# Shaping a minibinder for the bS18 acetyltransferase

The surface this binder covers on [ribosomal protein bS18]-alanine N-acetyltransferase, from Gammaproteobacteria, spans a helical patch, several strands bearing glutamates, and loops rich in aromatic residues. The 94-residue minibinder meets it with its third and fourth helices and a short tail.

Target sequence: MPDIRAMQIEDVPSVYAIEQQGYDFPWSVNLFEQAVKSTKYCAVIEEQNEILGYGILSYVVGEAELLNICIARDHQGKGLAHHLLQHLIDHATLQDNHEMYLEVRVSNAPAIALYERMGFNEIGRRKNYYPTKNGKEDAILMALPLMKDD

Starting binder: DPDIAALARRLLDELEAGRTPPEIAEALAREFGLSAEELAEWAQVFSQSFLDEARRRLERLSPSMSPRQRRQAEKILGGQALAVEKYILNQQRQ

A model of the two together, with the target as the first chain:
């Protein structure tokens, strides 16, 4: 099973390369560097010194937000997103967060299915939230209660 | 580099005025002369500075607020600021 660890500045070029595969309009290198330097939790999933994917969490007063999760194209369909997302959920829980939130494009059926399998529920929609090549697309807002086991 | 605390104070002003995340993003960019990229860079790092500024404002304006009321006010303000952060960062991913 690939290892998950905190993202370092030295990982950003590889993370950026993965970001470019997955988005028509990716974040810049500078945005990733700023995230790593921030109070956010940035993680990479790696195997044999190869970065396979990454995820970014933000926290506000007992609430966690999944900002990014992305798996390199050649490594998709292998359960890596589930493994990485479970790690992020566990981390948020250990940091005493009570819920995790995310937004997902209404058109992203595979991601929605993953989030539903992991226990996320739709709690709302935001109109024209995501840019597209031809305009904007709605987002589904989803939430997962975070509860520590006794 | 923009003054993170000044941006946080302005964000608080805009939230109190009932502005929406798109309106706030536009106002911050205009007032501080920020490109879209610069605003997103600020959004990556602002949340702790914002909470610090929010706490100072609550202490100054509502000194008799109970610890429970203060925590709830901070949670509401934090959530509103996070919505602005998410909007700004998601605009960079087109």
């Amino acid at each position: 099973m690939p290892d998950i660890r905190a993202m370092q500045i030295e990982d950003v070029p590889s993370v950026y390369a993965i970001e470019q595969q997955g988005y028509d309009f990716p974040w810049s290198v500078n945005l990733f560097e700023q995230a790593v330097k921030s109070t956010k939790y940035c993680a990479v999933i790696e195997e044999q010194n190869e970065i396979l994917g990454y995820g970014i969490l933000s926290y506000v007063v007992g609430e966690a937000e999944l900002l990014n999760i992305c798996i390199a194209r050649d490594h998709q369909g292998k359960g890596l997103a589930h493994h990485l997302l479970q790690h992020l959920i566990d981390h948020a829980t250990l940091q005493d967060n009570h819920e995790m939130y995310l937004e997902v494009r209404v058109s992203n059926a595979p991601a929605i299915a993953l989030y539903e399998r992991m226990g996320f529920n739709e709690i709302g929609r935001r109109k024209n939230y995501y840019p597209t090549k031809n305009g904007k697309e709605d987002a589904i807002l989803m939430a997962l209660p975070l509860m520590k086991d006794d | 580099d923009p003054d993170i605390a000044a941006l946080a104070r302005r964000l608080l002003d805009e939230l109190e005025a009932g502005r929406t995340p798109p309106e706030i993003a536009e106002a911050l960019a205009r007032e501080f002369g920020l490109s879209a990229e610069e605003l997103a860079e600020w959004a990556q790092v602002f949340s702790q500075s914002f909470l610090d500024e929010a706490r100072r404002r609550l202490e100054r304006l509502s000194p008799s607020m109970s610890p429970r009321q203060r925590r709830q006010a901070e949670k509401i303000l934090g959530g509103q600021a996070l919505a602005v952060e998410k909007y700004i960062l998601n605009q960079q991913r087109q």

Every structure and binding outcome here is computed, not measured. Each design changes the incumbent, meaning the best binder so far.

## Helix 4 and the surface around target W27

The first change is N90D, in helix 4, where the asparagine hydrogen-bonds to target Y129. The prediction is enhanced binding, so this design becomes the incumbent. D90 rests against target Y129 and Y130, and binder Q94 gains a backbone hydrogen bond to target D24. A better-seated tail may explain the gain.

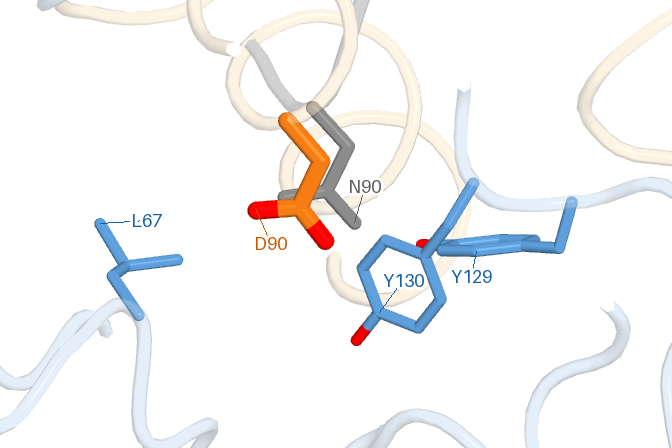
N90D beside target L67, Y129 and Y130, with the old side chain gray, the new one orange and target residues blue. Throughout, dashed lines are the polar contacts of just the one model drawn; only those that persist from model to model count as bonds in the text.

A40F replaces a helix 3 alanine that touches target L31. Predicted affinity sinks far below the incumbent's, and no reliable binding arrangement emerges. The ring probably needs more room than this spot offers.

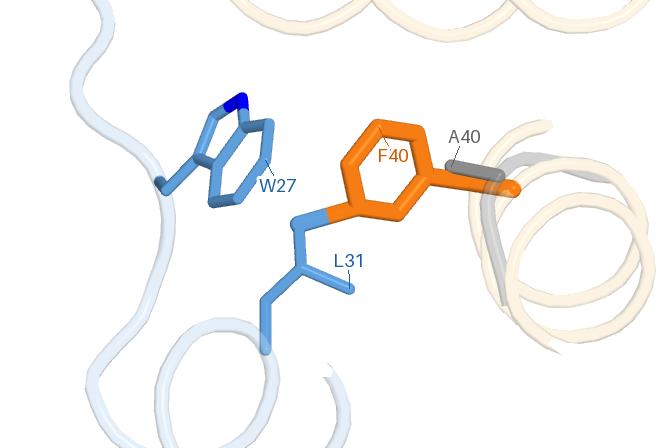
A40F with target W27 and L31.

E85L/Q92Y/R93M alters two salt-bridging residues, binder E85 (paired with target K40) and R93 (with target E19), plus Q92, which touches target L31. Modelled binding falls far short of the incumbent's, with no dependable placement. Losing both charge pairs is a plausible cause, though the changes cannot be separated.

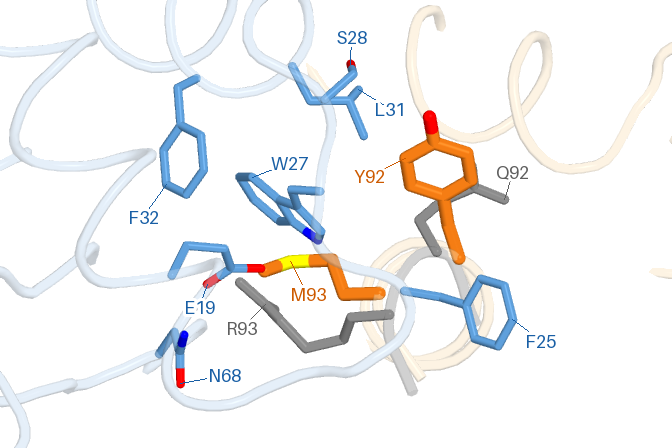
R93M and Q92Y overlaid on the earlier pose, near target E19, W27, L31 and N68.

R93L changes only the arginine, which besides pairing with target E19 lies against Y23, P26, W27 and N68. This is predicted to hinder binding severely, and the binder's position is again uncertain. Leucine presumably lacks the reach and charge to serve both the aromatics and the glutamate.

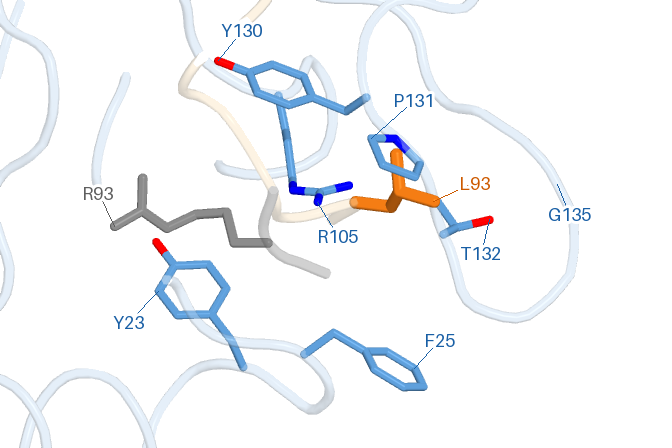
R93L overlaid on the earlier pose, with target Y23, F25, Y130 and P131.

L89W enlarges a leucine that sits against target W27 and L67. The predicted call is greatly reduced binding. No trustworthy complex results, which hints that tryptophan is hard to accommodate here.

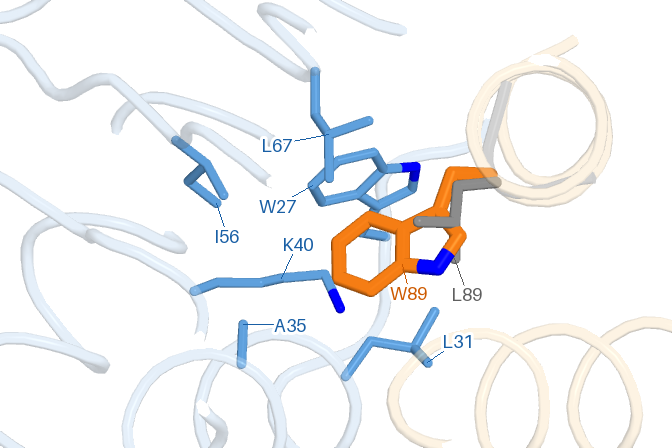
L89W among target W27, L31, K40 and L67.

## The target's strands and helical patch

K75R swaps a helix 4 lysine that forms a salt bridge with target E63. Predicted affinity rises above the incumbent's, and the change is kept. R75 touches target E63 and H98, while binder S47 gains a hydrogen bond to target T39. Arginine's broader tip may cover more surface while preserving the charge.

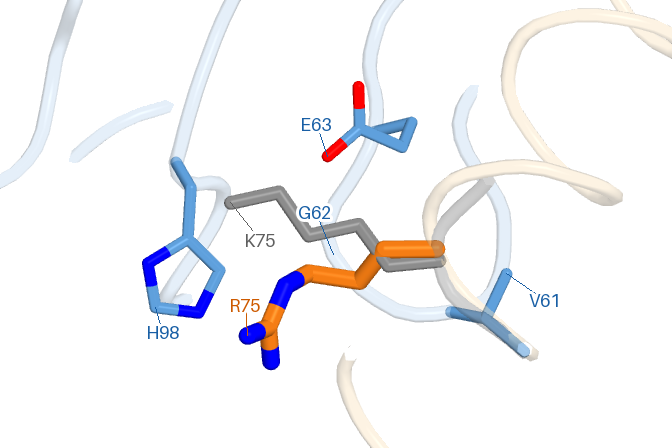
K75R with target V61, G62, E63 and H98.

Next comes Q44L/L51I/Q72E. Binder Q44 hydrogen-bonds to target L31 and K40, binder L51 touches target V61, and Q72 has no lasting partner. The design outperforms the incumbent in predicted binding and replaces it. L44 nestles among target L31, Q34, A35 and K40, I51 reaches target V60 as well as V61, and E72 stays unengaged. Better nonpolar packing is a reasonable guess, with no single change isolated.

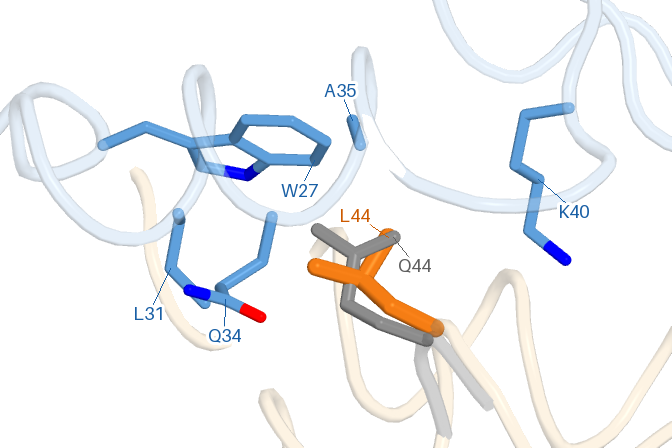
Q44L among target L31, Q34, A35 and K40.

V45L/R75I/R93S changes a valine that grazes target S38 and the arginines now paired with target E63 and E19. Together they are predicted to hinder binding. L45 still only grazes, I75 touches target E63, and S93 hydrogen-bonds to target E19 but lets go of Y23 and N68. The missing salt bridges probably contribute.

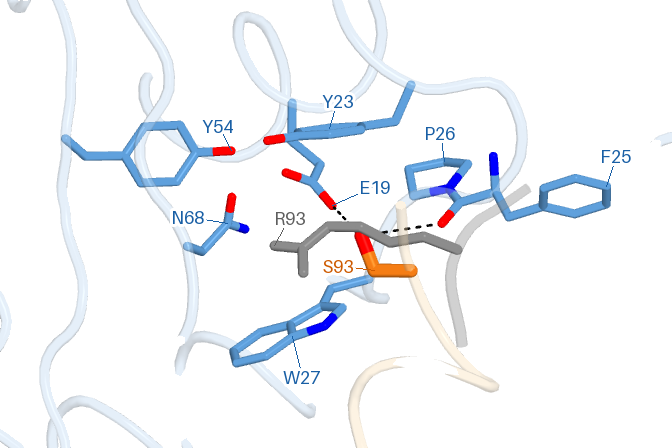
R93S with target E19, Y23, W27 and N68.

## Helix 4 and the tail, between glutamates and aromatic loops

Y87F removes the hydroxyl from a tyrosine that leans on target Y129 and hydrogen-bonds to it through the backbone. The prediction is reduced binding. F87 keeps both interactions, so the contacts do not explain the loss.

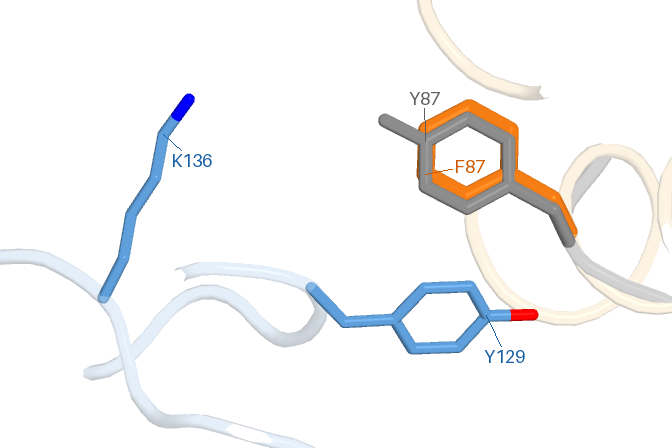
Y87F beside target Y129 and K136.

L44D/K86R/L89W changes the leucine on the target's helical patch, a lysine paired with target E103, and the leucine against target W27. Computed affinity drops far below the incumbent's. D44 turns to target S38, T39 and K40, R86 pairs with target E65 instead, and W89 trades target L67 for L31, A35 and K40. Binder A40 also leaves target L31, suggesting that the combination displaces helix 3.

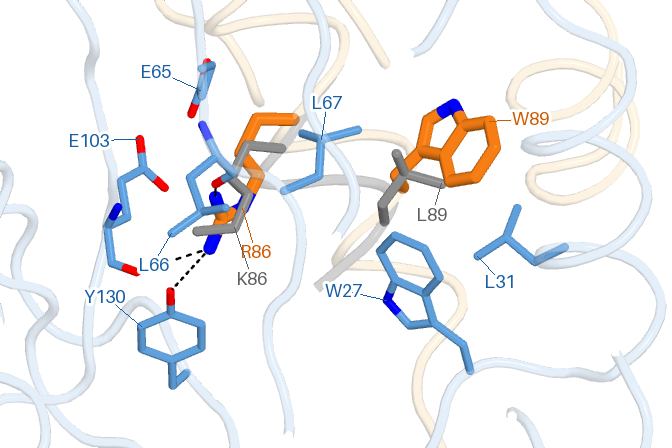
K86R and L89W with target W27, L31, E65, L67 and E103.

K86M alters that lysine alone, which lies along target E65 and L67 and bonds to E103. In the model it underperforms the incumbent by a wide margin. Methionine touches the same residues but forms neither salt bridge nor hydrogen bond, and the binder's tail loses its backbone bonds. This acidic site appears to want a positive charge.

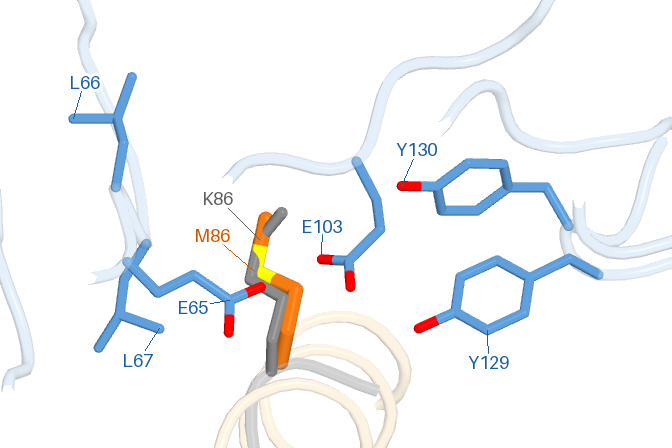
K86M among target E65, L67 and E103.

Q92S shortens a glutamine resting on target L31. For this binder, it is predicted to be about neutral. S92 hydrogen-bonds to target W27, perhaps offsetting the tail's lost contacts with target D24, F25 and N68.

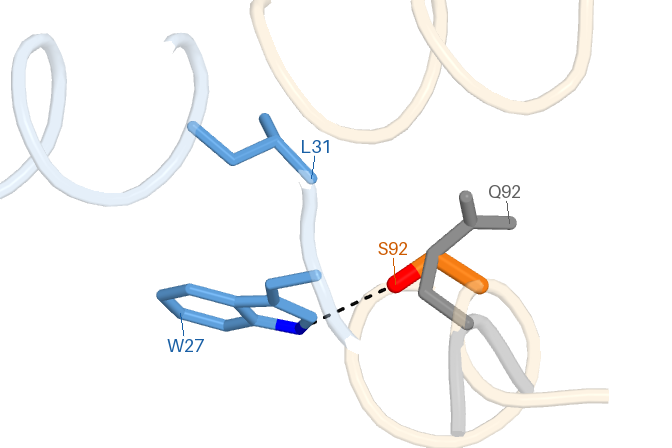
Q92S with target W27 and L31.

D90I/R93I/Q94V puts branched nonpolar side chains where the binder meets target Y129 and Y130, pairs with E19, and bonds to the backbone of D24 and F25. The predicted call is much weaker binding. I90 touches target P131, while I93 and V94 only brush target Y23. The tail seems to have lost its anchor, consistent with the earlier R93 replacements.

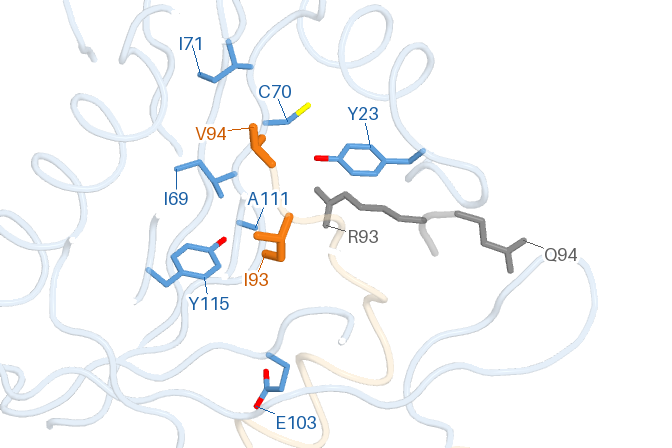
R93I and Q94V, with the old binder overlaid on the new pose, near target Y23, I69, C70 and I71.

## Helix 3 and the edges of the interface

I51V trims an isoleucine that spans target V60 and V61. Predicted affinity stays roughly level with the incumbent's, and I51 remains. Valine keeps only target V61, so the extra reach to V60 probably matters little.

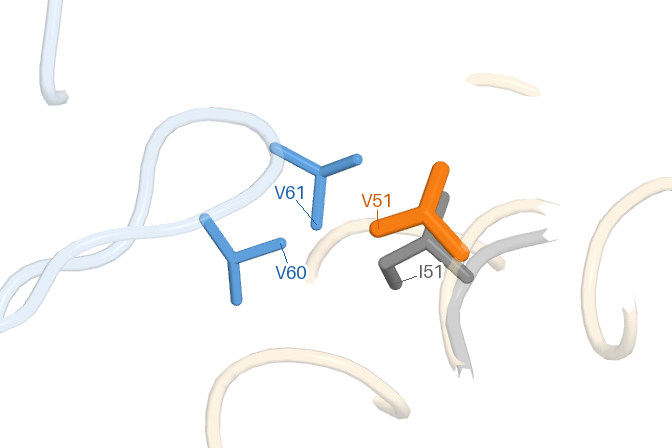
I51V beside target V60 and V61.

E37D/E41R/L44Q changes the glutamates hydrogen-bonded to target S28 and N30, and restores glutamine on the helical patch. Modelled binding underperforms the incumbent's. D37 has no stable partner, R41 meets target Q34, and Q44 hydrogen-bonds to target L31 and Q34. This fits a preference for leucine at binder position 44, though the other changes may share the blame.

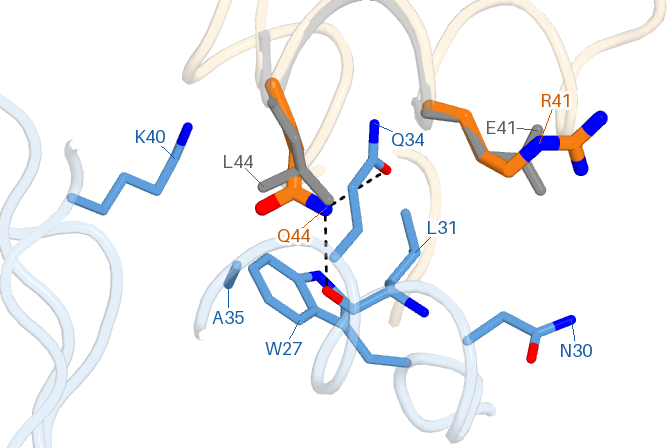
L44Q and E41R with target N30, L31, Q34 and K40.

In P21L/V45H/S49A, the helix 2 proline just brushes target R126, the valine grazes target S38, and the serine has no consistent contact. The trio is predicted to help binding and is carried forward. L21 settles against target R126, H45 touches target S38 and hydrogen-bonds to Q34, and A49 stays unengaged. Firmer peripheral contacts may be responsible, along with a salt bridge gained between binder K86 and target E65.

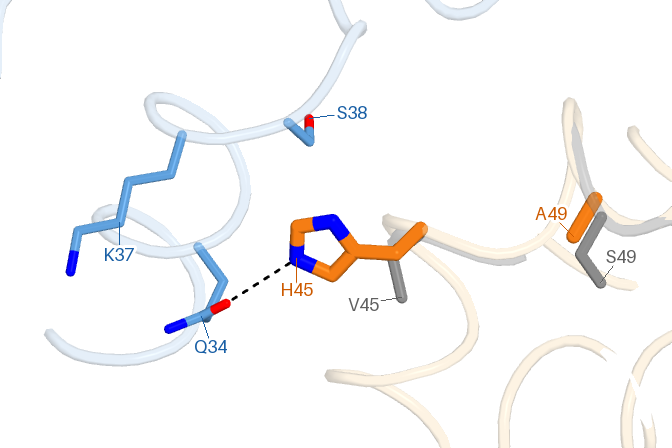
V45H and S49A with target Q34, K37 and S38.

Q94G strips the side chain from the binder's terminal residue, which touches target F25 and T132. The prediction is essentially unchanged binding, so Q94 stays. Glycine preserves the backbone hydrogen bonds to target D24 and F25, suggesting the side chain adds little.

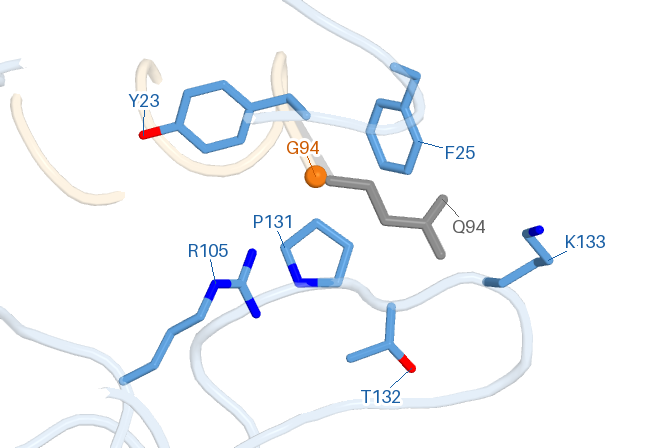
Q94G near target Y23, F25, P131 and T132.

## The whole interface

The best design carries P21L/Q44L/V45H/S49A/L51I/Q72E/K75R/N90D and is predicted to bind far better than the starting binder.

Final sequence: DPDIAALARRLLDELEAGRTLPEIAEALAREFGLSAEELAEWALHFSQAFIDEARRRLERLSPSMSPRQRREAERILGGQALAVEKYILDQQRQ

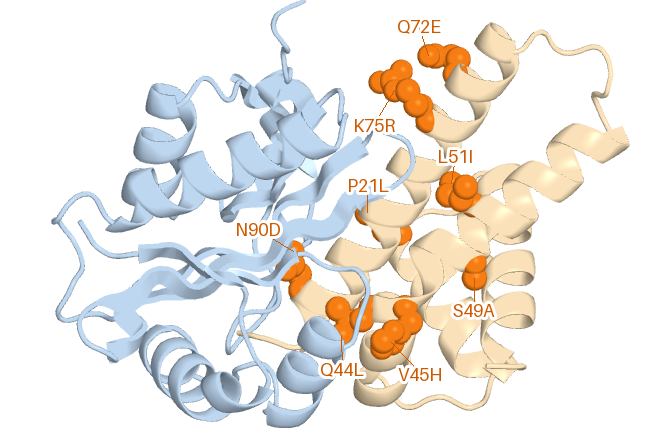
The final complex, with the target pale blue, the binder pale orange and side chains that differ from the start as orange spheres.

The predictions favor positive charges that reach the target's glutamates. The clearest cases are binder K86, facing target E65 and E103, and binder R93, which crosses the aromatic loop to target E19. Arginine is also preferred to lysine at binder position 75, beside target E63 and H98.

Around these charges, the models favor a binder with small alanine at 40, leucine at 89, tyrosine at 87 and aspartate at 90. Leucines at 21 and 44, histidine at 45, and the glutamate at 85 that pairs with target K40 have support only from combined changes. Binder positions 51, 92 and 94 tolerate the smaller residues tried.

What the predictions most clearly warn against is aromatic bulk at binder positions 40 and 89, and nonpolar replacements for K86 or R93.